Substitutions in a minibinder against an ankyrin repeat protein

A tryptophan, with its broad indole ring, lies amid the helices and loops that form this site on an ankyrin repeat protein from Strongyloidea. The binder is a helical miniprotein of 69 residues. All structures and outcomes here are model predictions, untested by experiment.

Target sequence: MEEAIAKAVEACQRGSLEALEAALQEGVVPNACDVDGCSLLHWAAINNRIPVVQRLLELGANPNVVGGLLVSSPLHWAARVGHVSSSALLIKAGAVCNVRDTQGYTPIHLAVQSNQPTLVAYLLEKFDYCKDITDNSGIELLLGDADVSLRNKQQETPLDIARNMRNQKLVGNI

Starting binder: SVREAFKRALERYLEKVERFYAEGRITLEEFFGYLSAQFKLEIAFLAAPRDEREEVLRALEAAEEGIGQ

The two are predicted to dock like this:
């Protein structure tokens, strides 16, 4: 079973739908995880393997499974790399954008930290958890008007992170 | 195990990066660069063959020593 799961992980990393289907026929379940707790969705999403992500989700893979060393979701991983397509598929399947890794970071925090403005805008639009908090006015599309009051372990909101990045760039220009 | 050693090294790295930023010893831009480097090493470790994981661990430990240099 461990060897079949390793083959499924490799299929997800490479984007081979055929190799994934073969591993499923050997008894690998869609929610299978490797020895480090990383799911097939983690590996497919980080590598933006869209047909594989779609297939796993169609088979009922949980888009909110957490794994790896920082207890991250597939959306956390996709956000760090800026994969809008994988993130959109995960979100459509019910991925939660306010889930925190062991550092207290949400996927939006990670997208900001990774300078992924298109993904930040997308995540804020689709998972506007700031609807109940209106103090976040005046921020551009990069962060949107969404609630960025959620804090990591360092007590930073996504807005705090993005403002620090913008202020440093503005100071350098001014 | 090598995995547990890597997890501990990862936590040390992250704690040092956070502390240096809080103390003003690194800029916000450097802070993000160190977090980016951490993620690449984490994924490299998780993706590596078992016999290559010690090398990734040593790379993380060396990167930790370089924080703030």
């Amino acid at each position: 079973m461990e060897e079949a799961i390793a083959k499924a992980v490799e299929a997800c990393q490479r984007g081979s739908l055929e190799a994934l289907e073969a591993a499923l026929q050997e008894g690998v379940v869609p929610n299978a995880c490797d020895v480090d707790g990383c799911s097939l969705l983690h590996w497919a999403a980080i590598n933006n393997r869209i047909p594989v992500v779609q297939r796993l989700l169609e088979l009922g893979a949980n888009p909110n499974v957490v794994g790896g060393l920082l207890v991250s979701s597939p959306l956390h991983w996709a956000a760090r790399v800026g994969h809008v397509s994988s993130s959109a598929l995960l979100i459509k399947a019910g991925a939660v954008c306010n889930v925190r890794d062991t550092q207290g970071y949400t996927p939006i925090h990670l997208a900001v930290q990774s300078n992924q403005p298109t993904l930040v805008a997308y995540l804020l639009e689709k998972f506007d958890y700031c609807k109940d908090i209106t103090d976040n006015s005046g921020i551009e599309l990069l962060l949107g008007d969404a609630d960025v009051s959620l804090r990591n372990k360092q007590q930073e909101t996504p807005l705090d992170i993005a403002r620090n990045m913008r202020n440093q760039k503005l100071v350098g220009n001014i | 195990s090598v995995r547990e050693a890597f997890k501990r090294a990862l936590e040390r790295y992250l704690e040092k990066v956070e502390r240096f930023y809080a103390e003003g010893r690194i800029t916000l831009e450097e802070f993000f660069g160190y977090l980016s480097a951490q993620f690449k090493l984490e994924i490299a470790f998780l993706a590596a063959p078992r016999d290559e994981r010690e090398e990734v661990l040593r790379a993380l430990e060396a990167a930790e020593e370089g924080i703030g240099q």

That tryptophan is the target's W77. The binder's second helix runs past it, its first helix meets the target loop bearing L69 and L70, and its third reaches target D36. Each trial makes substitutions in the best binder so far, called the parent, and is judged against it.

Trial 1 is I43V/F45L, both in the second helix. I43 rests on target I46 and W77, while F45 grazes target L69. With this pair built in, the target is predicted to find the binder a far looser partner. No reliable pose emerges. Both side chains shrink, which may cost nonpolar packing, but their effects cannot be separated here.

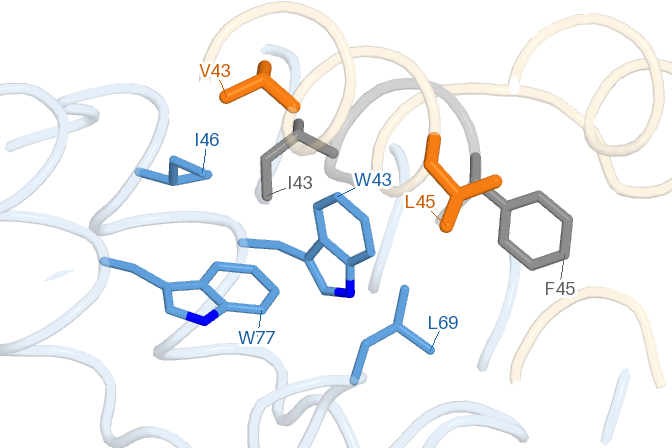
I43V/F45L near target W43, I46, L69 and W77, with old side chains gray, new ones orange and target residues blue. Dashes in these pictures mark polar contacts in a single prediction; the text counts only contacts that most of the models share.

Trial 2 is T27Y/A47M. T27, in a loop, brushes target Q168, and A47, in the second helix, lies against target W43. Checked in silico, the pair looks like a wash, and the parent stays. Y27 finds no lasting contact, while M47 still lies against W43, so the added bulk appears to buy little.

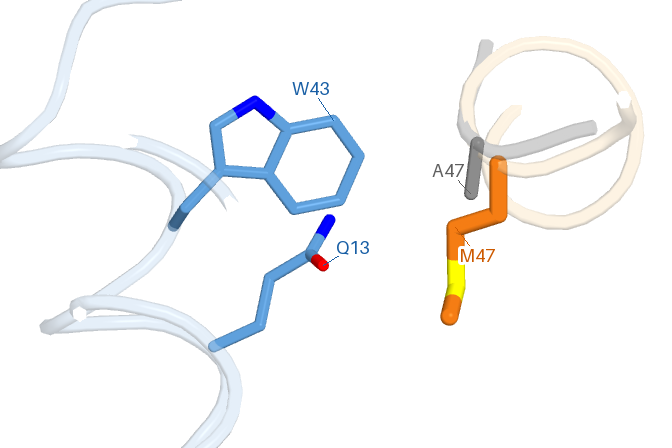
A47M beside target Q13 and W43, with the old binder laid onto the new pose.

Trial 3 is R53H, in the third helix, where the arginine forms a salt bridge with target D36. Placed in the parent, it shifts predicted binding unfavorably. H53 has no stable partner, and the bridge from binder R50 to target E2 also goes. Histidine is shorter and mostly uncharged, so it probably cannot stand in for arginine opposite the carboxylate.

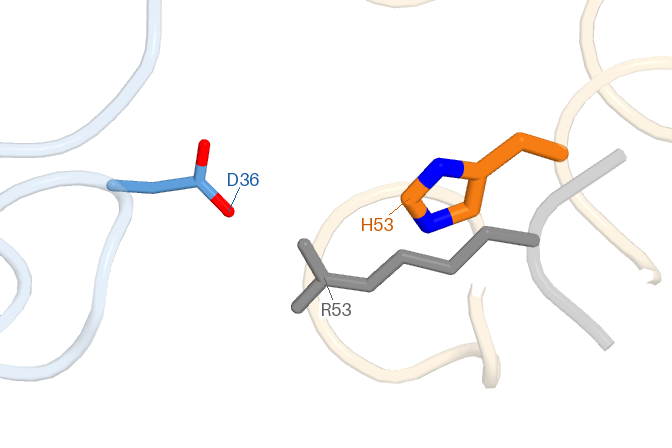
R53H and target D36.

Trial 4 is I43A, replacing the isoleucine that sits on target I46 and W77. The computed binding verdict is much worsened. The model cannot place this variant with confidence. A lone methyl group likely leaves a gap against these nonpolar side chains.

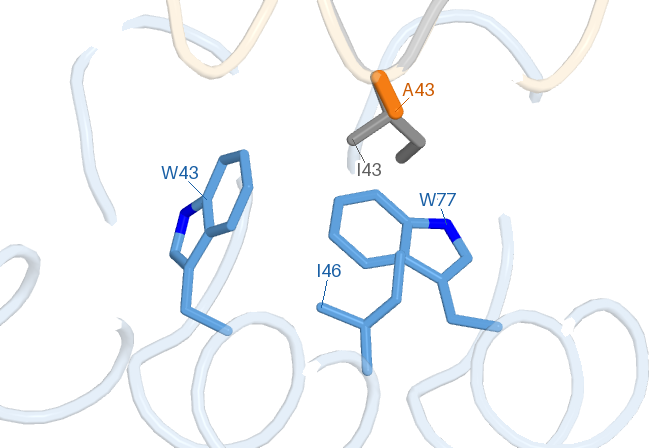
I43A near target W43, I46 and W77, with the variant laid onto the earlier design's pose.

Trial 5 is I43Y, which offers an aromatic ring to the same target pair, I46 and W77. The target is expected to hold this binder far more loosely. Again there is no dependable pose. Since alanine also fares badly, the space seems to call for a particular size and shape, which a rigid phenol probably overfills.

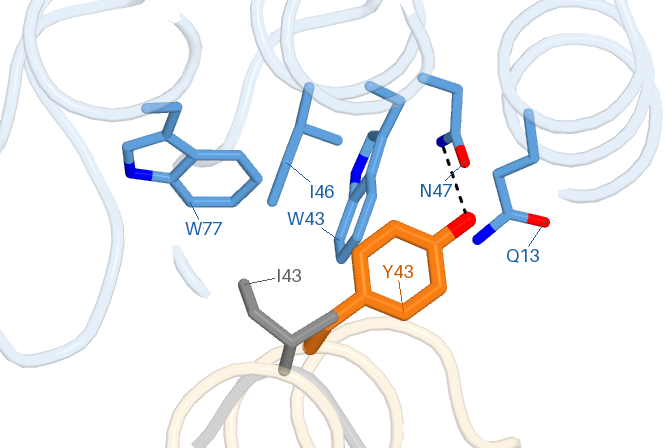
I43Y among target Q13, W43, I46, N47 and W77.

Trial 6 is F39Y/R53Q. F39, in the second helix, contacts target I46, W77 and R80, and R53 pairs with target D36. In silico, this looks like a large downgrade. The pose moves, Y39 lies against target L70, R80 and L110, and binder E42 gains hydrogen bonds to the backbone of target L69 and L70. Q53 loses D36, and binder R50 loses target E2. The missing salt bridges may outweigh the gains, though neither substitution is isolated.

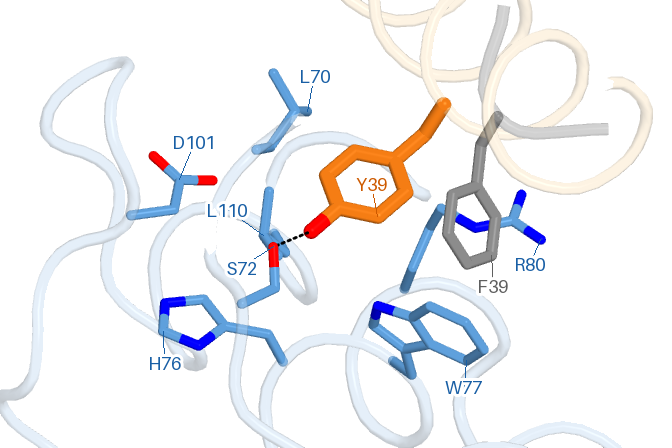
F39Y with target residues including L70, W77, R80 and L110.

Trial 7 is F39K, exchanging the ring that meets target I46, W77 and R80 for a flexible, charged chain. In the parent, it moves modelled binding sharply for the worse. No trustworthy pose results. Lysine likely gives up aromatic packing while bringing a positive charge close to R80.

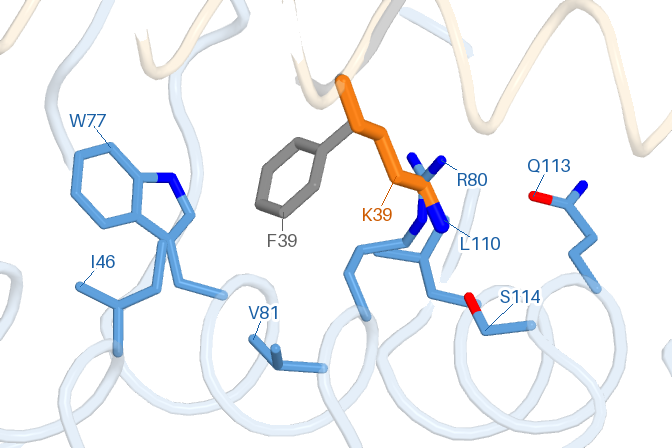
F39K near target I46, W77, R80 and L110, with the variant laid onto the earlier design's pose.

Trial 8 is A47S, adding a hydroxyl to the alanine that touches target W43. The predicted binding verdict is improved, and this variant becomes the parent. S47 only skims target Q13 and W43, and the bridge from binder R50 to target E2 disappears, so that bridge seems dispensable. The contacts do not explain the gain.

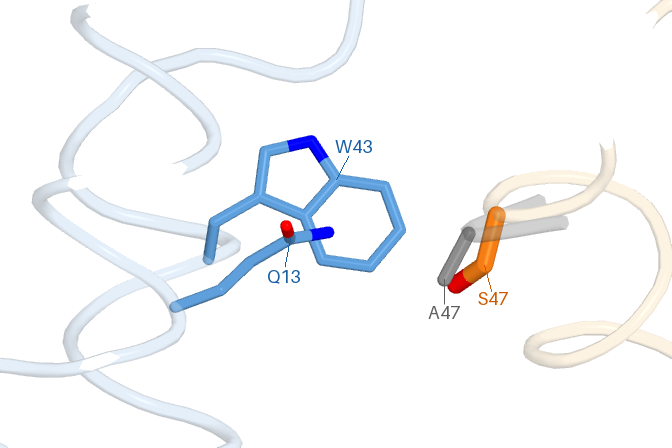
A47S beside target Q13 and W43.

Trial 9 is I43V/L46F. I43 rests on target I46 and W77, and L46, a helical turn further along, nestles among target D36, C38, W43, L69 and W77. The model makes this binder a far looser partner for the target. It finds no convincing pose. Phenylalanine may crowd the enclosed leucine site, although the valine could also contribute.

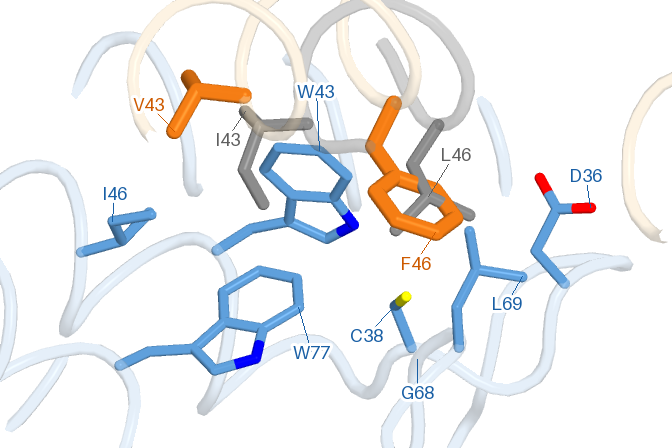
I43V/L46F among target D36, C38, W43, I46, L69 and W77.

Trial 10 is F39W/R53N, changing the ring against target I46, W77 and R80 and the arginine paired with target D36. Checked computationally, it looks like a steep downgrade. The binder's placement is uncertain. Asparagine cannot form the salt bridge, and the larger indole may fit poorly, so either could be responsible.

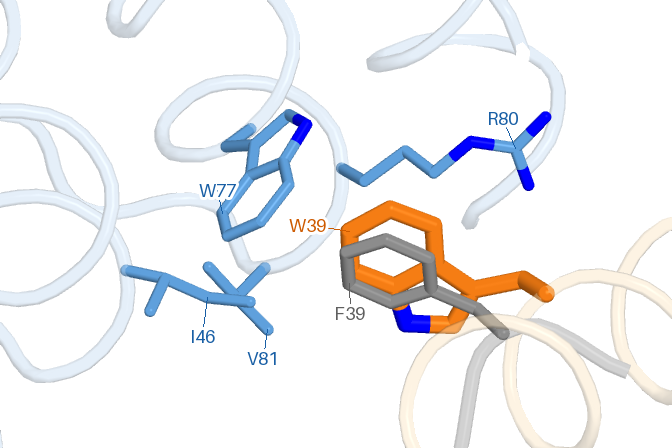
F39W near target I46, W77, R80 and V81.

Trial 11 is I43V alone, trimming one carbon from the side chain on target I46 and W77. Placed in the parent, it shifts predicted binding unfavorably. V43 keeps I46 but no longer reaches W77, and binder F39 loses W77 too. Isoleucine's extra reach appears to seat the helix on the tryptophan. The loss is milder than in trial 9, suggesting that L46F adds a cost of its own there.

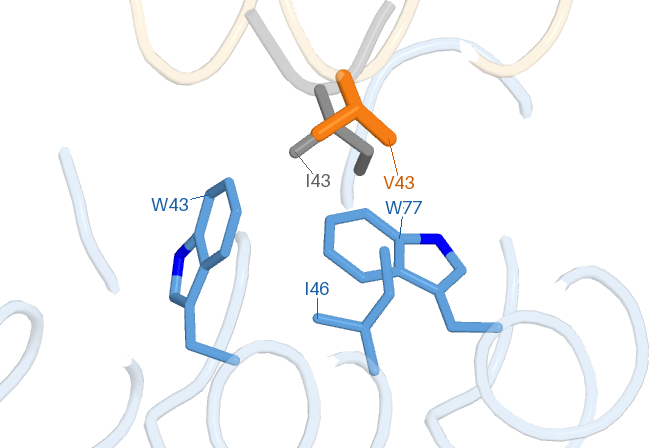
I43V with target W43, I46 and W77.

Trial 12 is L10I/I43V. L10, in the first helix, lies against target L69 and L70, and I43 against target I46 and W77. The modelled verdict on binding is worsened. I10 retains only L69, and V43 touches target W43 and I46 but misses W77. The valine alone gives a similar decline, so L10I shows no clear effect.

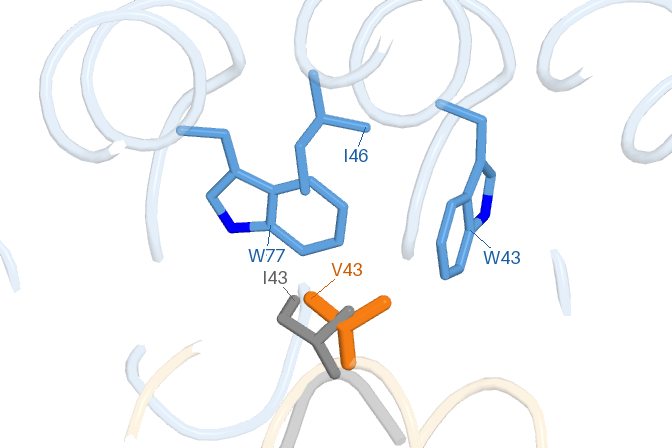
I43V, from the L10I/I43V variant, with target W43, I46 and W77.

Trial 13 is I43V/S47N. I43 contacts target I46 and W77, while S47 lightly brushes target Q13 and W43. The target is predicted to find this variant a looser partner. N47 hydrogen-bonds to Q13 and leans on W43, and binder L28 picks up target Q168. These additions apparently fail to make up for V43, which again falls short of W77.

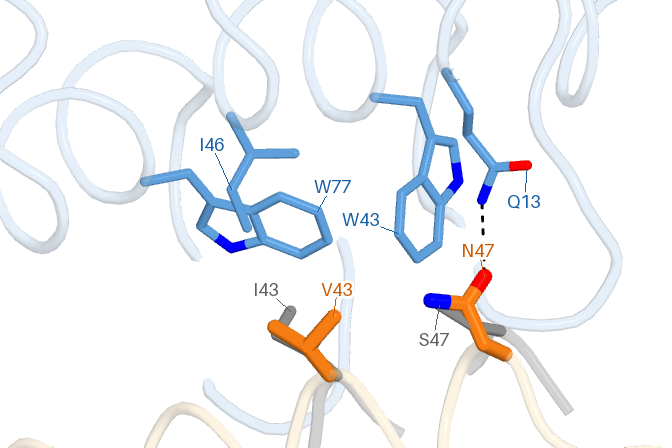
I43V/S47N near target Q13, W43, I46 and W77.

Trial 14 is R53Q alone, at the salt bridge with target D36. In silico, it looks like a major downgrade. Q53 makes no persistent contact, which suggests that a neutral amide cannot replace arginine's charge and reach. This substitution could account for the decline in trial 6, leaving the merit of F39Y open.

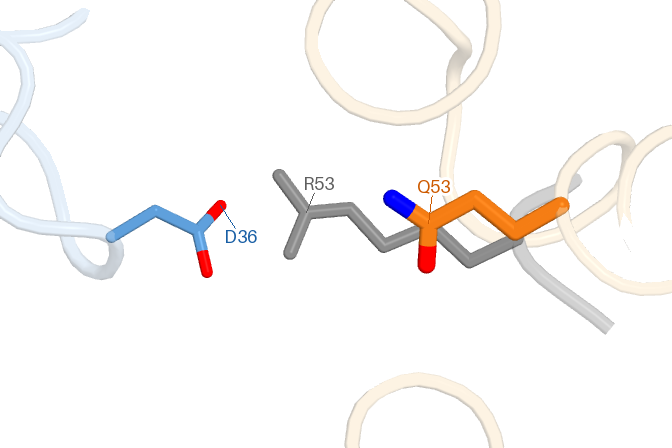
R53Q and target D36.

Trial 15 is R3N/F39W. R3, in the first helix, forms its own salt bridge with target D36 and touches target L69, while F39 meets target I46, W77 and R80. In the parent, the pair shifts computed binding strongly for the worse. N3 keeps just a hydrogen bond to D36. W39 contacts target I46, R80 and V81 but not W77, and binder Q38 loses its hydrogen bond to R80. Both the lost charge and the altered ring packing are plausible causes.

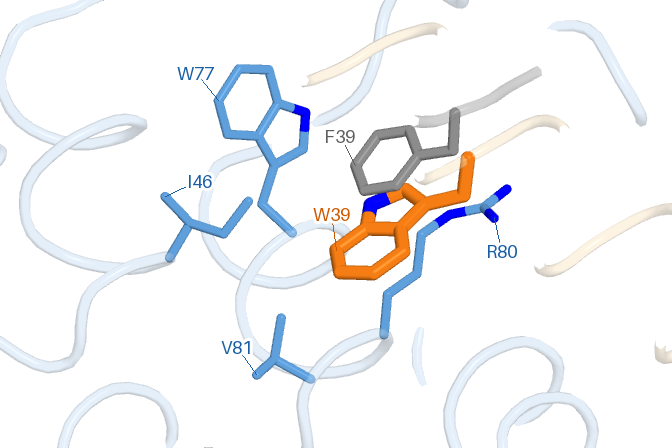
F39W against target I46, W77, R80 and V81.

Trial 16 is E18R/E23M, both in the first helix. In this parent E18 hydrogen-bonds to target Y105, and E23 has no regular target contact. The predicted binding verdict is improved, and both substitutions are carried forward. R18 hydrogen-bonds to target Q103 and Y105 and lies along the Y105 ring. M23 stays out of contact, and binder F31 gains target Q113. The new contacts may help, as may removing two negative charges, but neither substitution can be credited alone.

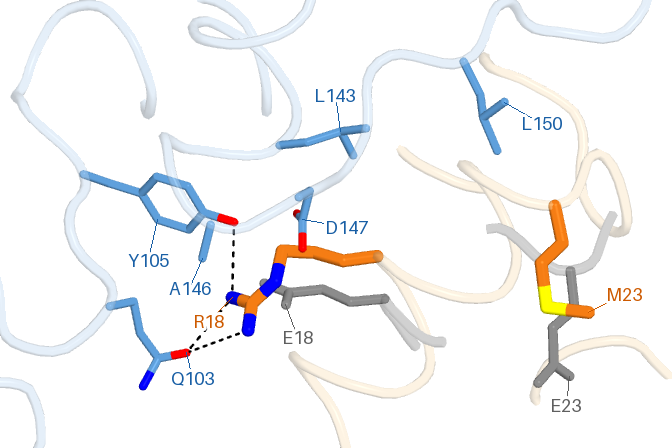
E18R/E23M with target residues including Q103, Y105, L143 and D147.

Trial 17 is R18L, replacing the arginine that engages target Q103 and Y105. The target is expected to find this an essentially unchanged partner, so R18 stays. L18 merely grazes Y105. Binder K7 and L46 gain target L69 and G68 respectively, while binder L10, F31 and Q38 lose target L70, Q113 and R80. The arginine's hydrogen bonds thus seem unnecessary, and the preceding gain may owe more to removing glutamate or adding M23.

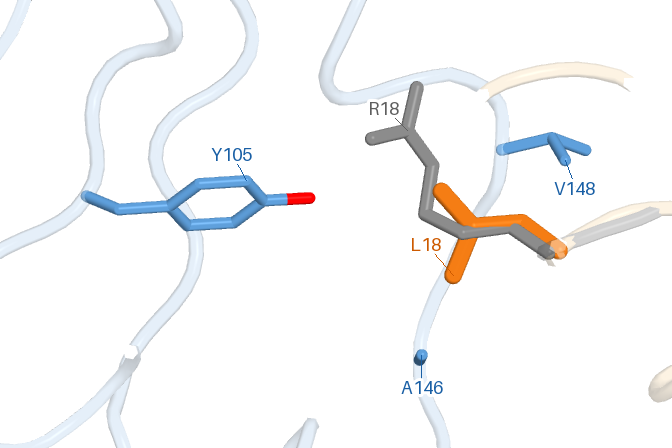
R18L near target Y105, A146 and V148, with the old binder laid onto the new pose.

Trial 18 is L14F/F39Y. L14, in the first helix, touches target Q103, and F39 here contacts target I46, W77, R80 and V81. Checked in silico, the pair looks like an upgrade, and it is kept. The pose shifts, with F14 against target Q103 and Y105, and Y39 against target L70, R80 and L110 while hydrogen-bonding to target Q113. Binder L35 gains target Y105, Q38 bonds to target Q103, and E42 bonds to the target L69 backbone. Binder L10, F31 and F32 give up target L70, Q113 and N115 respectively. Y39 sits much as in trial 6, now with R53 intact. The added ring packing and hydrogen bonds probably help, though the credit cannot be divided.

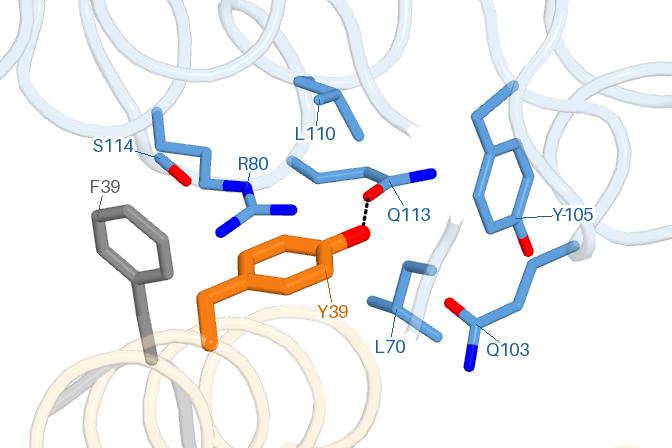
F39Y among target L70, R80, Q103, Y105, L110 and Q113.

The best design overall carries L14F/E18R/E23M/F39Y/A47S. Its predicted binding is far better than the starting binder's, and its interface is modelled with confidence.

Final binder: SVREAFKRALERYFEKVRRFYAMGRITLEEFFGYLSAQYKLEIAFLSAPRDEREEVLRALEAAEEGIGQ

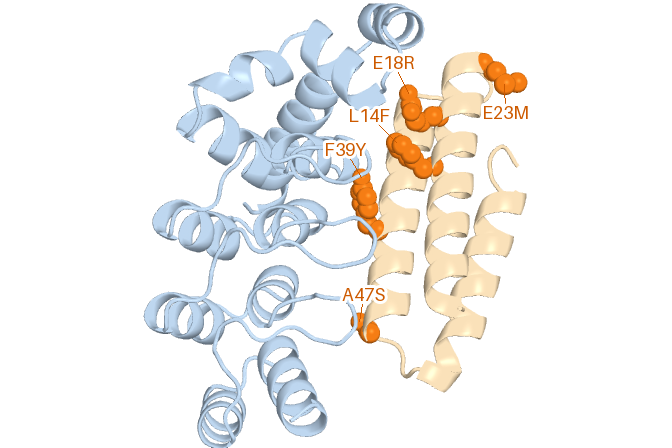
The final complex, with the target pale blue, the binder pale orange and side chains that differ from the start as orange spheres.

For this target, the predictions favor a closely fitted nonpolar center on the binder's second helix. Position 43 suits isoleucine against target I46 and W77, and position 46 appears to suit leucine among target C38, W43 and W77. Position 39 favors phenylalanine or tyrosine beside target R80, with tyrosine reaching target Q113 in the design that also places F14 on target Y105. Target D36 calls for arginine at binder position 53, and probably at position 3.

Around this center, the final model has binder F6, L10 and F45 covering target L69, F32 and L35 meeting target Q113, and E42 pairing with target R80 and the L69 and L70 backbone, though these roles are largely untested. Serine is favored over alanine at 47, and position 18 accepts arginine or leucine. The predictions argue against smaller or aromatic residues at 43, lysine at 39 and loss of the positive charge at 53. Phenylalanine at 46 and tryptophan at 39 also look unfavorable, though each appears only alongside another substitution.